# Mutational analysis of a minibinder against NADH-quinone oxidoreductase subunit C

The target was NADH-quinone oxidoreductase subunit C from Methanomicrobiales.

Target sequence: MMEPQTIVEITIGDVIPKAEQAKKDGHRLVLMSCTKIEDTFEIVYTYEKNLKLANYRITVKQEDEIPSISGIYWGSFVYENEINDLYGLNVKGINIDFKGTFFQTSVKHPFNVTITRGDDACQNR

Starting binder sequence: GLSELIKKHKKQLYKLKKQRTKILKKYLKKLKDEDLKDELKYILKKQPIDFKIEMEYFKRRLKEIYQ

Predicted complex (target, then binder):
């Protein structure tokens, strides 16, 4: 498994410039991943060149609009559609947009589950 | 506890990666551009890596927030 070396927090406004710089520098997009923490969502963009990772994270709220990087990294549509489907987020401008029908799930946005401090799952702590 | 949340998330993620495989294989049959087909094949091939990275990030962030 590739381990992230560092994660650099950036803003939503940095998403496109960072993707453009990564592309210009010859990085490959490894994946985009999302995790919901309390009432926010952490999206990590993982880029790779010469076996070195560059990880950039944005922290967003449910209502935030997030620009798609699919105009720069064509295959990002896979991750971006998944993020919208699983979390109900608003990644906008996806080149191949499945409009919420990418996955067939029994529950809409099944990963949009709030995990908070004092959650029943953490009672032993 | 956290272990039950991690286990549930892992199960859901596994199911969704299987669905991703079905969807992308169908889309591959429709694509004509060889470079775009190669990009989707790469995504399919590296799904075990994607799964591990996503699960490790999820586990790490849960532990960091609730420690």
């Amino acid at each position: 498994m590739m381990e992230p070396q560092t994660i650099v927090e950036i803003t939503i406004g940095d998403v496109i410039p960072k993707a453009e710089q990564a592309k210009k520098d010859g990085h490959r997009l490894v994946l985009m991943s999302c995790t919901k923490i309390e009432d926010t969502f952490e999206i990590v963009y993982t880029y790779e060149k010469n076996l070195k990772l560059a990880n950039y994270r944005i922290t967003v709220k449910q209502e935030d609009e997030i620009p798609s990087i699919s105009g720069i990294y064509w295959g990002s549509f896979v991750y971006e559609n998944e993020i919208n489907d699983l979390y109900g987020l608003n990644v906008k401008g996806i080149n191949i947009d499945f409009k919420g029908t990418f996955f067939q799930t029994s529950v809409k946005h099944p990963f949009n589950v709030t995990i908070t401090r004092g959650d029943d799952a953490c009672q032993n702590r | 506890g956290l272990s039950e949340l991690i286990k549930k998330h892992k199960k859901q993620l596994y199911k969704l990666k299987k669905q991703r495989t079905k969807i992308l294989k169908k889309y591959l049959k429709k694509l004509k551009d060889e470079d775009l087909k190669d990009e989707l094949k790469y995504i399919l091939k590296k799904q075990p890596i994607d799964f591990k990275i996503e699960m490790e990030y999820f586990k790490r962030r849960l532990k960091e927030i609730y420690q």

All structures and changes in binding described here were predicted by computation, and none was measured.

## Trial 1: L16M, L24S, Y66D

Applied to the starting binder, the first baseline, L16M, L24S and Y66D were predicted to be strongly deleterious. In binder helix 1, M16 kept the leucine's contacts with target L86, F103 and F111 and added E82, while the small, polar S24 nearly lost target V78. At the end of helix 2, D66 gave up the tyrosine's backbone hydrogen bonds to target I115 and T116. Reduced nonpolar burial was a plausible cause, although no mutation was tested alone.

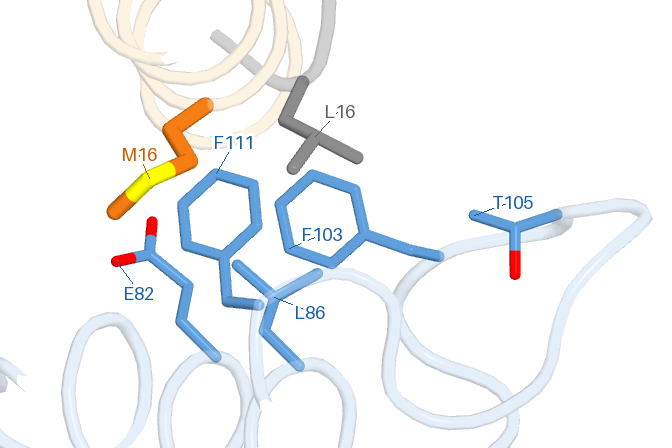
L16M near target E82, L86, F103 and F111, with the old side chain gray, the new one orange and target residues blue. Dashes in these pictures mark polar contacts in a single prediction; the description keeps to bonds found in a majority of the models.

## Trial 2: E39Y, R60K

The pair E39Y and R60K was also predicted to be strongly deleterious. Y39, in helix 2, still lay against target W74 and G75 but lacked the glutamate's hydrogen bond to the G75 backbone. Binder Q19 also lost its backbone hydrogen bond to target Q104. Position 60 only grazed the target before and after, making the bulky ring at 39 the likelier cause.

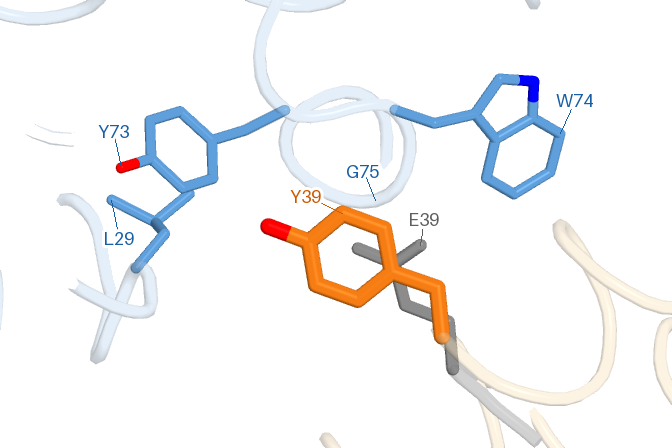
E39Y beside target Y73, W74 and G75.

## Trial 3: L2P, K46Y, Y57Q, Y66H

Combining L2P, K46Y, Y57Q and Y66H had a deleterious predicted effect. Y46 leaned on target R28 in place of the lysine's hydrogen bonds to target V30 and Y79. Q57 exchanged the tyrosine's contacts, including target I7, T35 and V44, for hydrogen bonds to target Q5, S33, T46 and N55. P2 and H66 hardly reached the target. The new polar contacts apparently did not offset the combined losses.

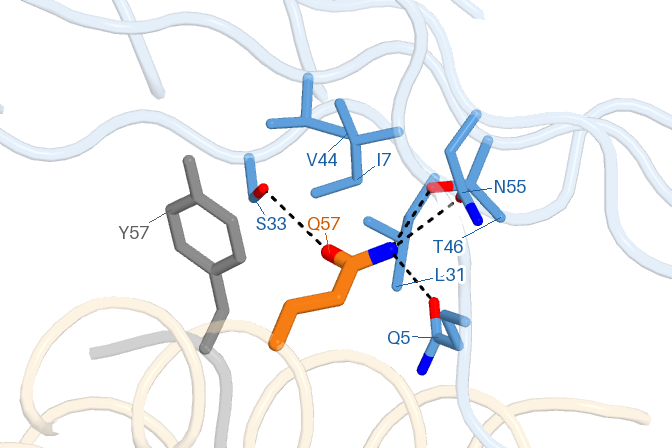
Y57Q among target Q5, I7, S33, V44, T46 and N55.

## Trial 4: L24P, K46R, Y57G

L24P, K46R and Y57G were predicted to be strongly deleterious. The variant could not be placed reliably on the target, so its contacts were unknown. Proline disrupts helical hydrogen bonding and glycine favors flexibility, so both helices may have been destabilized at positions that had met target V78 (binder 24) and target I7, T35 and V44 (binder 57).

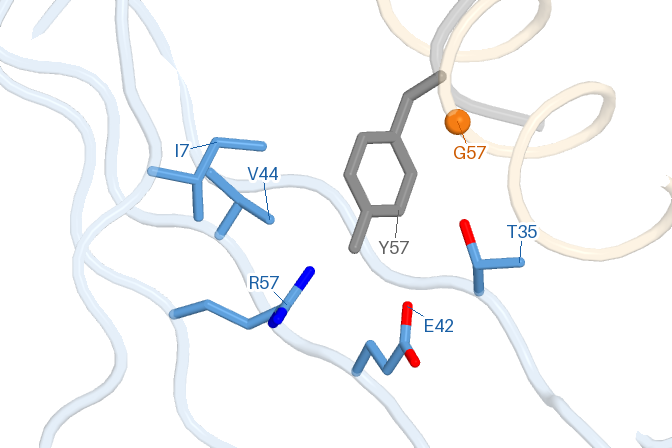
Y57G, superimposed on the baseline pose, near target I7, T35, E42, V44 and R57.

## Trial 5: G1K, I43V, E56Y

The prediction for G1K, I43V and E56Y was deleterious. Shortening I43 to valine in helix 2 preserved contact with target V78 but lost G75. Binder positions 1 and 56 were marginal to the interface in both designs. A looser fit against the target helix may have contributed, though the effect of V43 was not isolated.

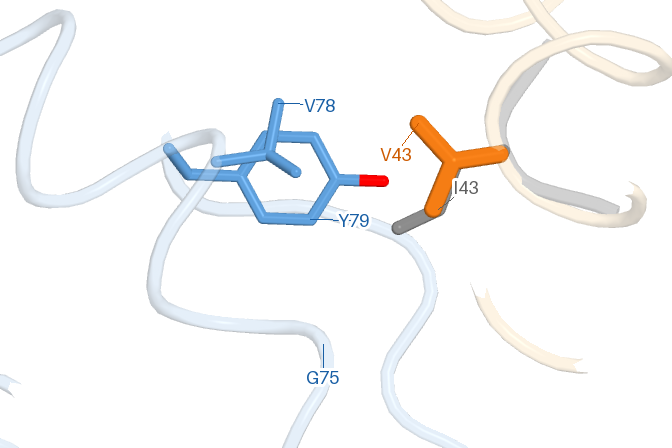
I43V facing target G75, V78 and Y79.

## Trial 6: H9R, L13M

H9R and L13M were predicted to be beneficial, and both entered the baseline. These helix 1 positions rested against target F111 before and after mutation. Long, flexible arginine and methionine side chains may have fitted around the aromatic ring more closely, but the unchanged contacts did not explain the gain.

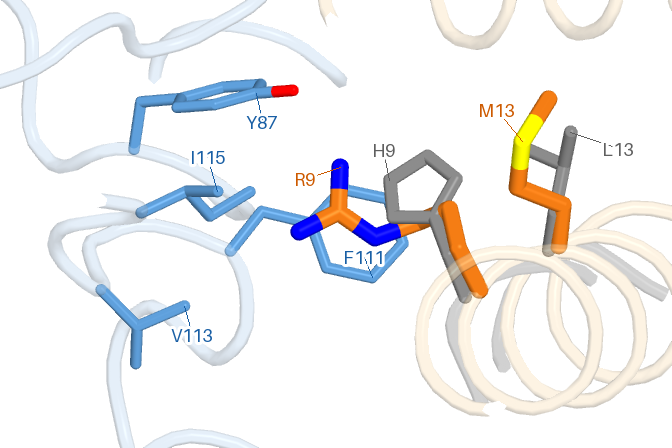
H9R and L13M with target Y87, F111, V113 and I115.

## Trial 7: R9Y, R20Q, E39Y, Y42W

Against the new baseline, R9Y, R20Q, E39Y and Y42W were predicted to be strongly deleterious. In helix 1, Q20 reduced a salt bridge with target E82 to a hydrogen bond and lost target V78. Y39 again lacked the hydrogen bond to target G75, and neighboring binder L40 lost target W74 and F77. Y9 added a hydrogen bond to target Y87, and W42 stayed on target R28. Lost charge at 20 and added bulk at 39 were both plausible causes.

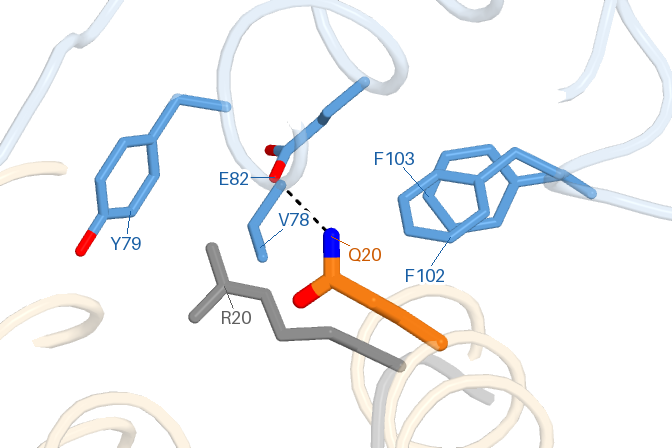
R20Q near target V78, E82, F102 and F103.

## Trial 8: I23K, L36Q, E56Q

A beneficial effect was predicted for I23K, L36Q and E56Q, which were all carried forward. K23, in helix 1, retained the isoleucine's contacts with target F98 and F102 and added a hydrogen bond to the backbone of target T101. Lysine may have suited this loop because its carbon chain can cover aromatic rings while its amine reaches a carbonyl. Q36 remained on target W74, and position 56 had no persistent contact in either design. The gain could not be assigned to one mutation.

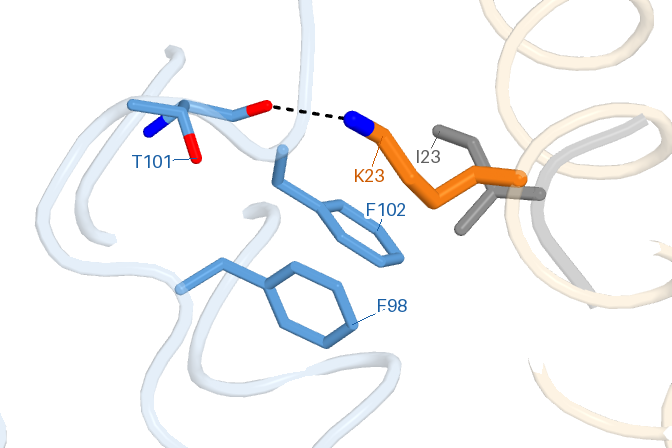
I23K alongside target F98, T101 and F102.

## Trial 9: L5R, L31Q, Q36L, R61K

Together, L5R, L31Q, Q36L and R61K were predicted to be strongly deleterious. In the binder's connecting loop, Q31 lost the leucine's contact with target W74, which the restored L36 still touched. R5 kept target I115 and gained a salt bridge to target D119, and K61 preserved the salt bridge to target E42. Elsewhere, binder K17 lost its salt bridge to target E82. That loss and the reduced cover over W74 may have outweighed the additions.

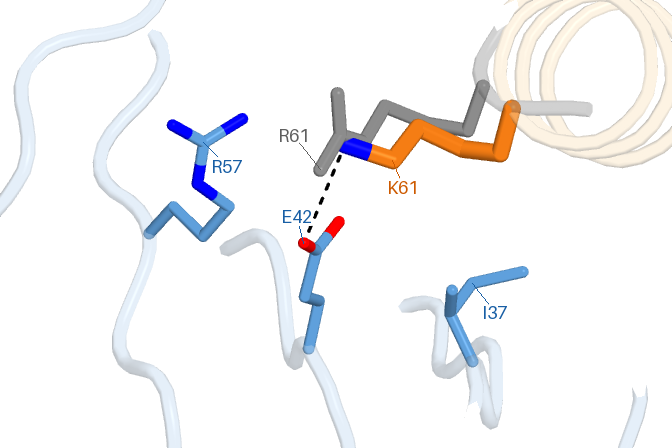
R61K with target I37, E42 and R57.

## Trial 10: R20Y, E39K

R20Y with E39K was predicted to be deleterious. Y20 touched target E82 and F103 but could not form the arginine's salt bridge, and it lost target V78 and F102. K39 stayed against target W74 without the hydrogen bond to target G75. As in trial 7, the result suggested a preference for positive charge opposite E82, although both trials also altered position 39.

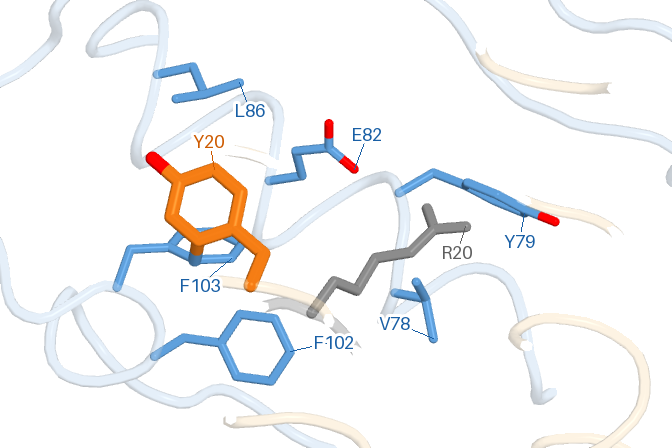
R20Y among target V78, E82, F102 and F103.

## Trial 11: I53L, Y57L, R60Q, I65V

The helix 2 mutations I53L, Y57L, R60Q and I65V were predicted to be beneficial and joined the baseline. Binder L53 kept target L31 and added target Q5 and L53. L57 gave up the tyrosine's contacts, including hydrogen bonds to target E42 and R57, and settled against Q5. Where R60 had only skimmed the surface, Q60 met target P4 and Q5 and hydrogen-bonded to the Q5 backbone. V65 retained target I37 and added R117. Closer engagement of the target's N-terminal segment seemed to outweigh the losses, which included the hydrogen bonds of binder K46.

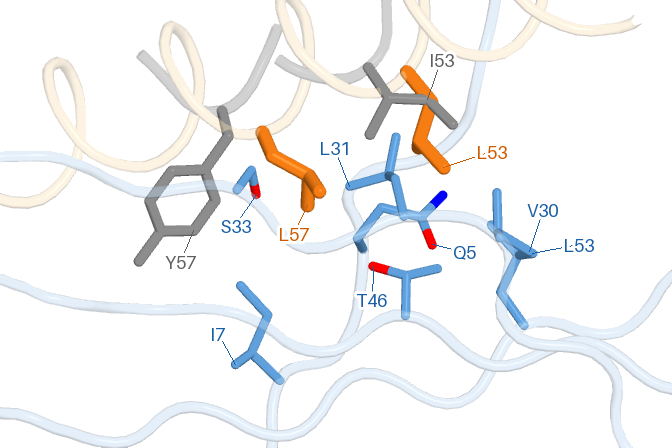
Y57L and I53L near target Q5, I7, L31 and L53.

## Trial 12: G1N, Y66H

G1N and Y66H were predicted to be neutral, leaving the baseline unchanged. Binder position 1 remained peripheral. H66 rested on target G118, abandoning the tyrosine's backbone hydrogen bonds to target I115 and T116 and its contacts with R117 and A121. These interactions therefore appeared to contribute less than their extent suggested.

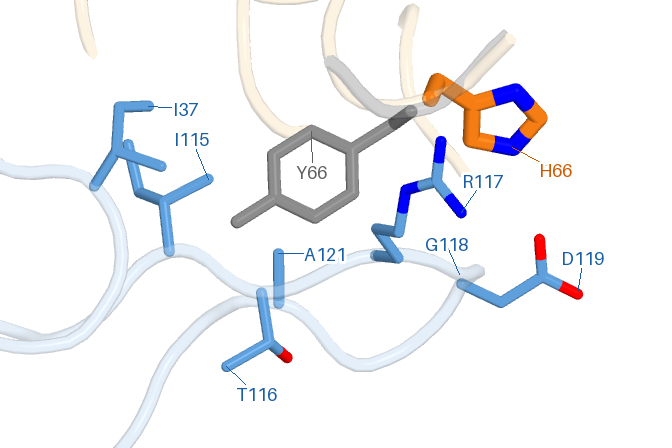
Y66H beside target I115, T116, R117 and G118.

## Trial 13: R9Q, M13D, Q19E, D50F

For R9Q, M13D, Q19E and D50F, the predicted effect was deleterious. Q9 and D13 both stayed on target F111, but D13 brought a negative charge close to target E82. E19 preserved the contact with target F103 and the backbone hydrogen bond to target Q104, and F50 made firmer contact with target V30. Repulsion between D13 and E82 offered the simplest explanation, though it was not tested separately.

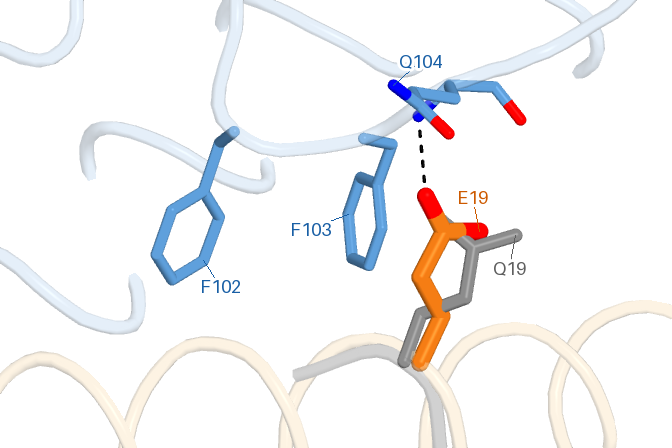
Q19E next to target F102, F103 and Q104.

## Trial 14: L53Q, Q56E, Y66F

L53Q, Q56E and Y66F were predicted to be strongly deleterious. Q53 lost the leucine's contacts with target Q5, L31 and L53. In this baseline, Q56 touched target M2 and hydrogen-bonded to the backbone of target E3, whereas E56 did neither. F66, lacking the hydroxyl, only brushed target I115, T116 and R117. Because trial 12 had tolerated similar losses at 66, disengagement at 53 and 56 seemed the likelier cause.

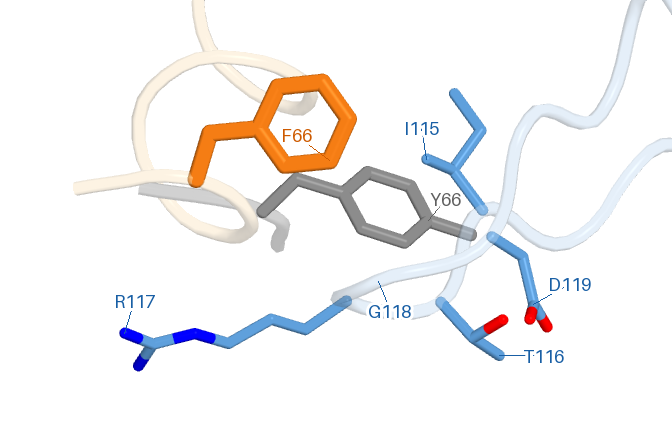
Y66F near target I115, T116 and R117, with the baseline binder superimposed on the variant's pose.

## Trial 15: L2F, Y42N

The prediction for L2F and Y42N was neutral, and neither was retained. Like the leucine before it, F2 made only glancing contact with the target's C-terminal loop. N42 largely withdrew from target R28, while binder L40 gained target F77. The tyrosine's contact with R28 was apparently either minor or compensated.

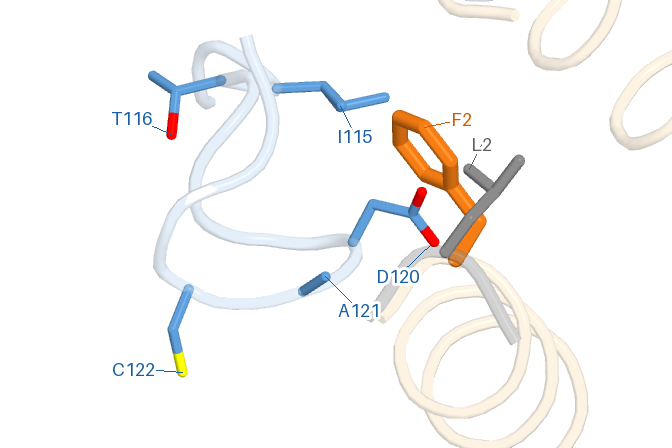
L2F with target I115, T116, D120, A121 and C122.

## Trial 16: Q36K, E39T, Y66N

Q36K, E39T and Y66N were likewise predicted to be neutral and were not adopted. K36 and T39 both remained against target W74, although T39 lost the hydrogen bond to target G75. N66 traded the tyrosine's contacts for target G118, and binder L40 gained target W74 and F77. This tolerance suggested that the missing G75 bond alone did not account for the earlier results with Y39 and K39.

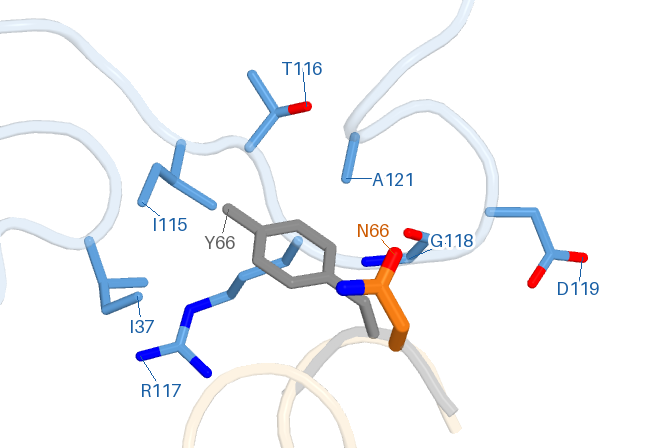
Y66N near target I115, T116, R117 and G118.

## Trial 17: R9F, M13Y, Q56N, Y66Q

A strongly deleterious effect was predicted for R9F, M13Y, Q56N and Y66Q. F9 and Y13 still met target F111, but nearby binder L5 lost target I115. The shorter N56 kept target M2 without the hydrogen bond to target E3, and binder L53 lost target Q5. Q66 retained only the backbone hydrogen bond to target T116. Rigid rings around F111, a looser hold on the target's N-terminus, or both may have been responsible.

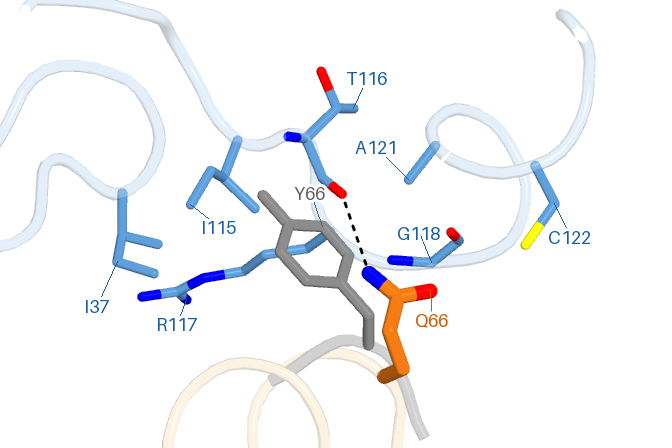
Y66Q alongside target I115, T116, R117 and A121.

## Best design and target preferences

The best design was the baseline established in trial 11, which was predicted to bind far better than the start. It carried H9R, L13M, I23K, L36Q, I53L, E56Q, Y57L, R60Q and I65V.

Final binder sequence: GLSELIKKRKKQMYKLKKQRTKKLKKYLKKLKDEDQKDELKYILKKQPIDFKLEMQLFKQRLKEVYQ

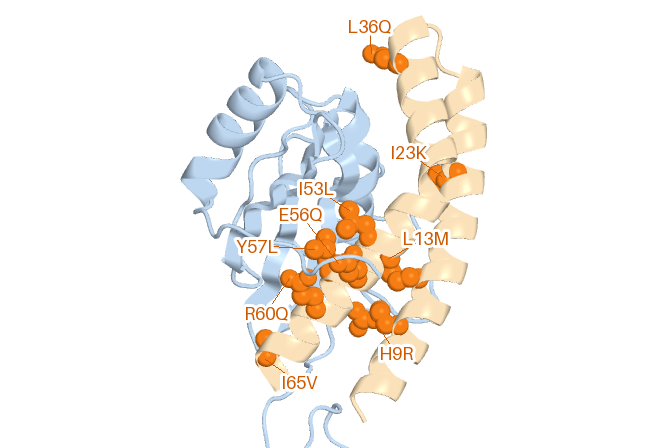
The final complex, with the target pale blue, the binder pale orange and side chains that differ from the start as orange spheres.

Because mutations were always combined, preferences at single positions remained inferences. On binder helix 1, the predictions favored long, flexible or aliphatic side chains over the target's aromatic residues: R9, M13 and L16 around target F111, and K23 across target F98 and F102, within reach of the T101 backbone. They also favored positive charge opposite target E82, supplied by K17 and R20. Nonpolar binder residues L24, L31 and I43 covered the target helix spanning W74 to V78.

On helix 2, the predictions favored leucines at 53 and 57 beside target Q5, with glutamines at 56 and 60 hydrogen-bonding to the target's N-terminal backbone. Binder positions 1, 2, 36, 42 and 66 tolerated at least some substitutions. The changes to avoid, as judged from the disfavored combinations, were proline or glycine within the helices, an acid at 13, paired aromatics at 9 and 13, loss of arginine at 20, tyrosine at 39, polar residues at 24, 31 or 53, and an acidic or shorter side chain at 56.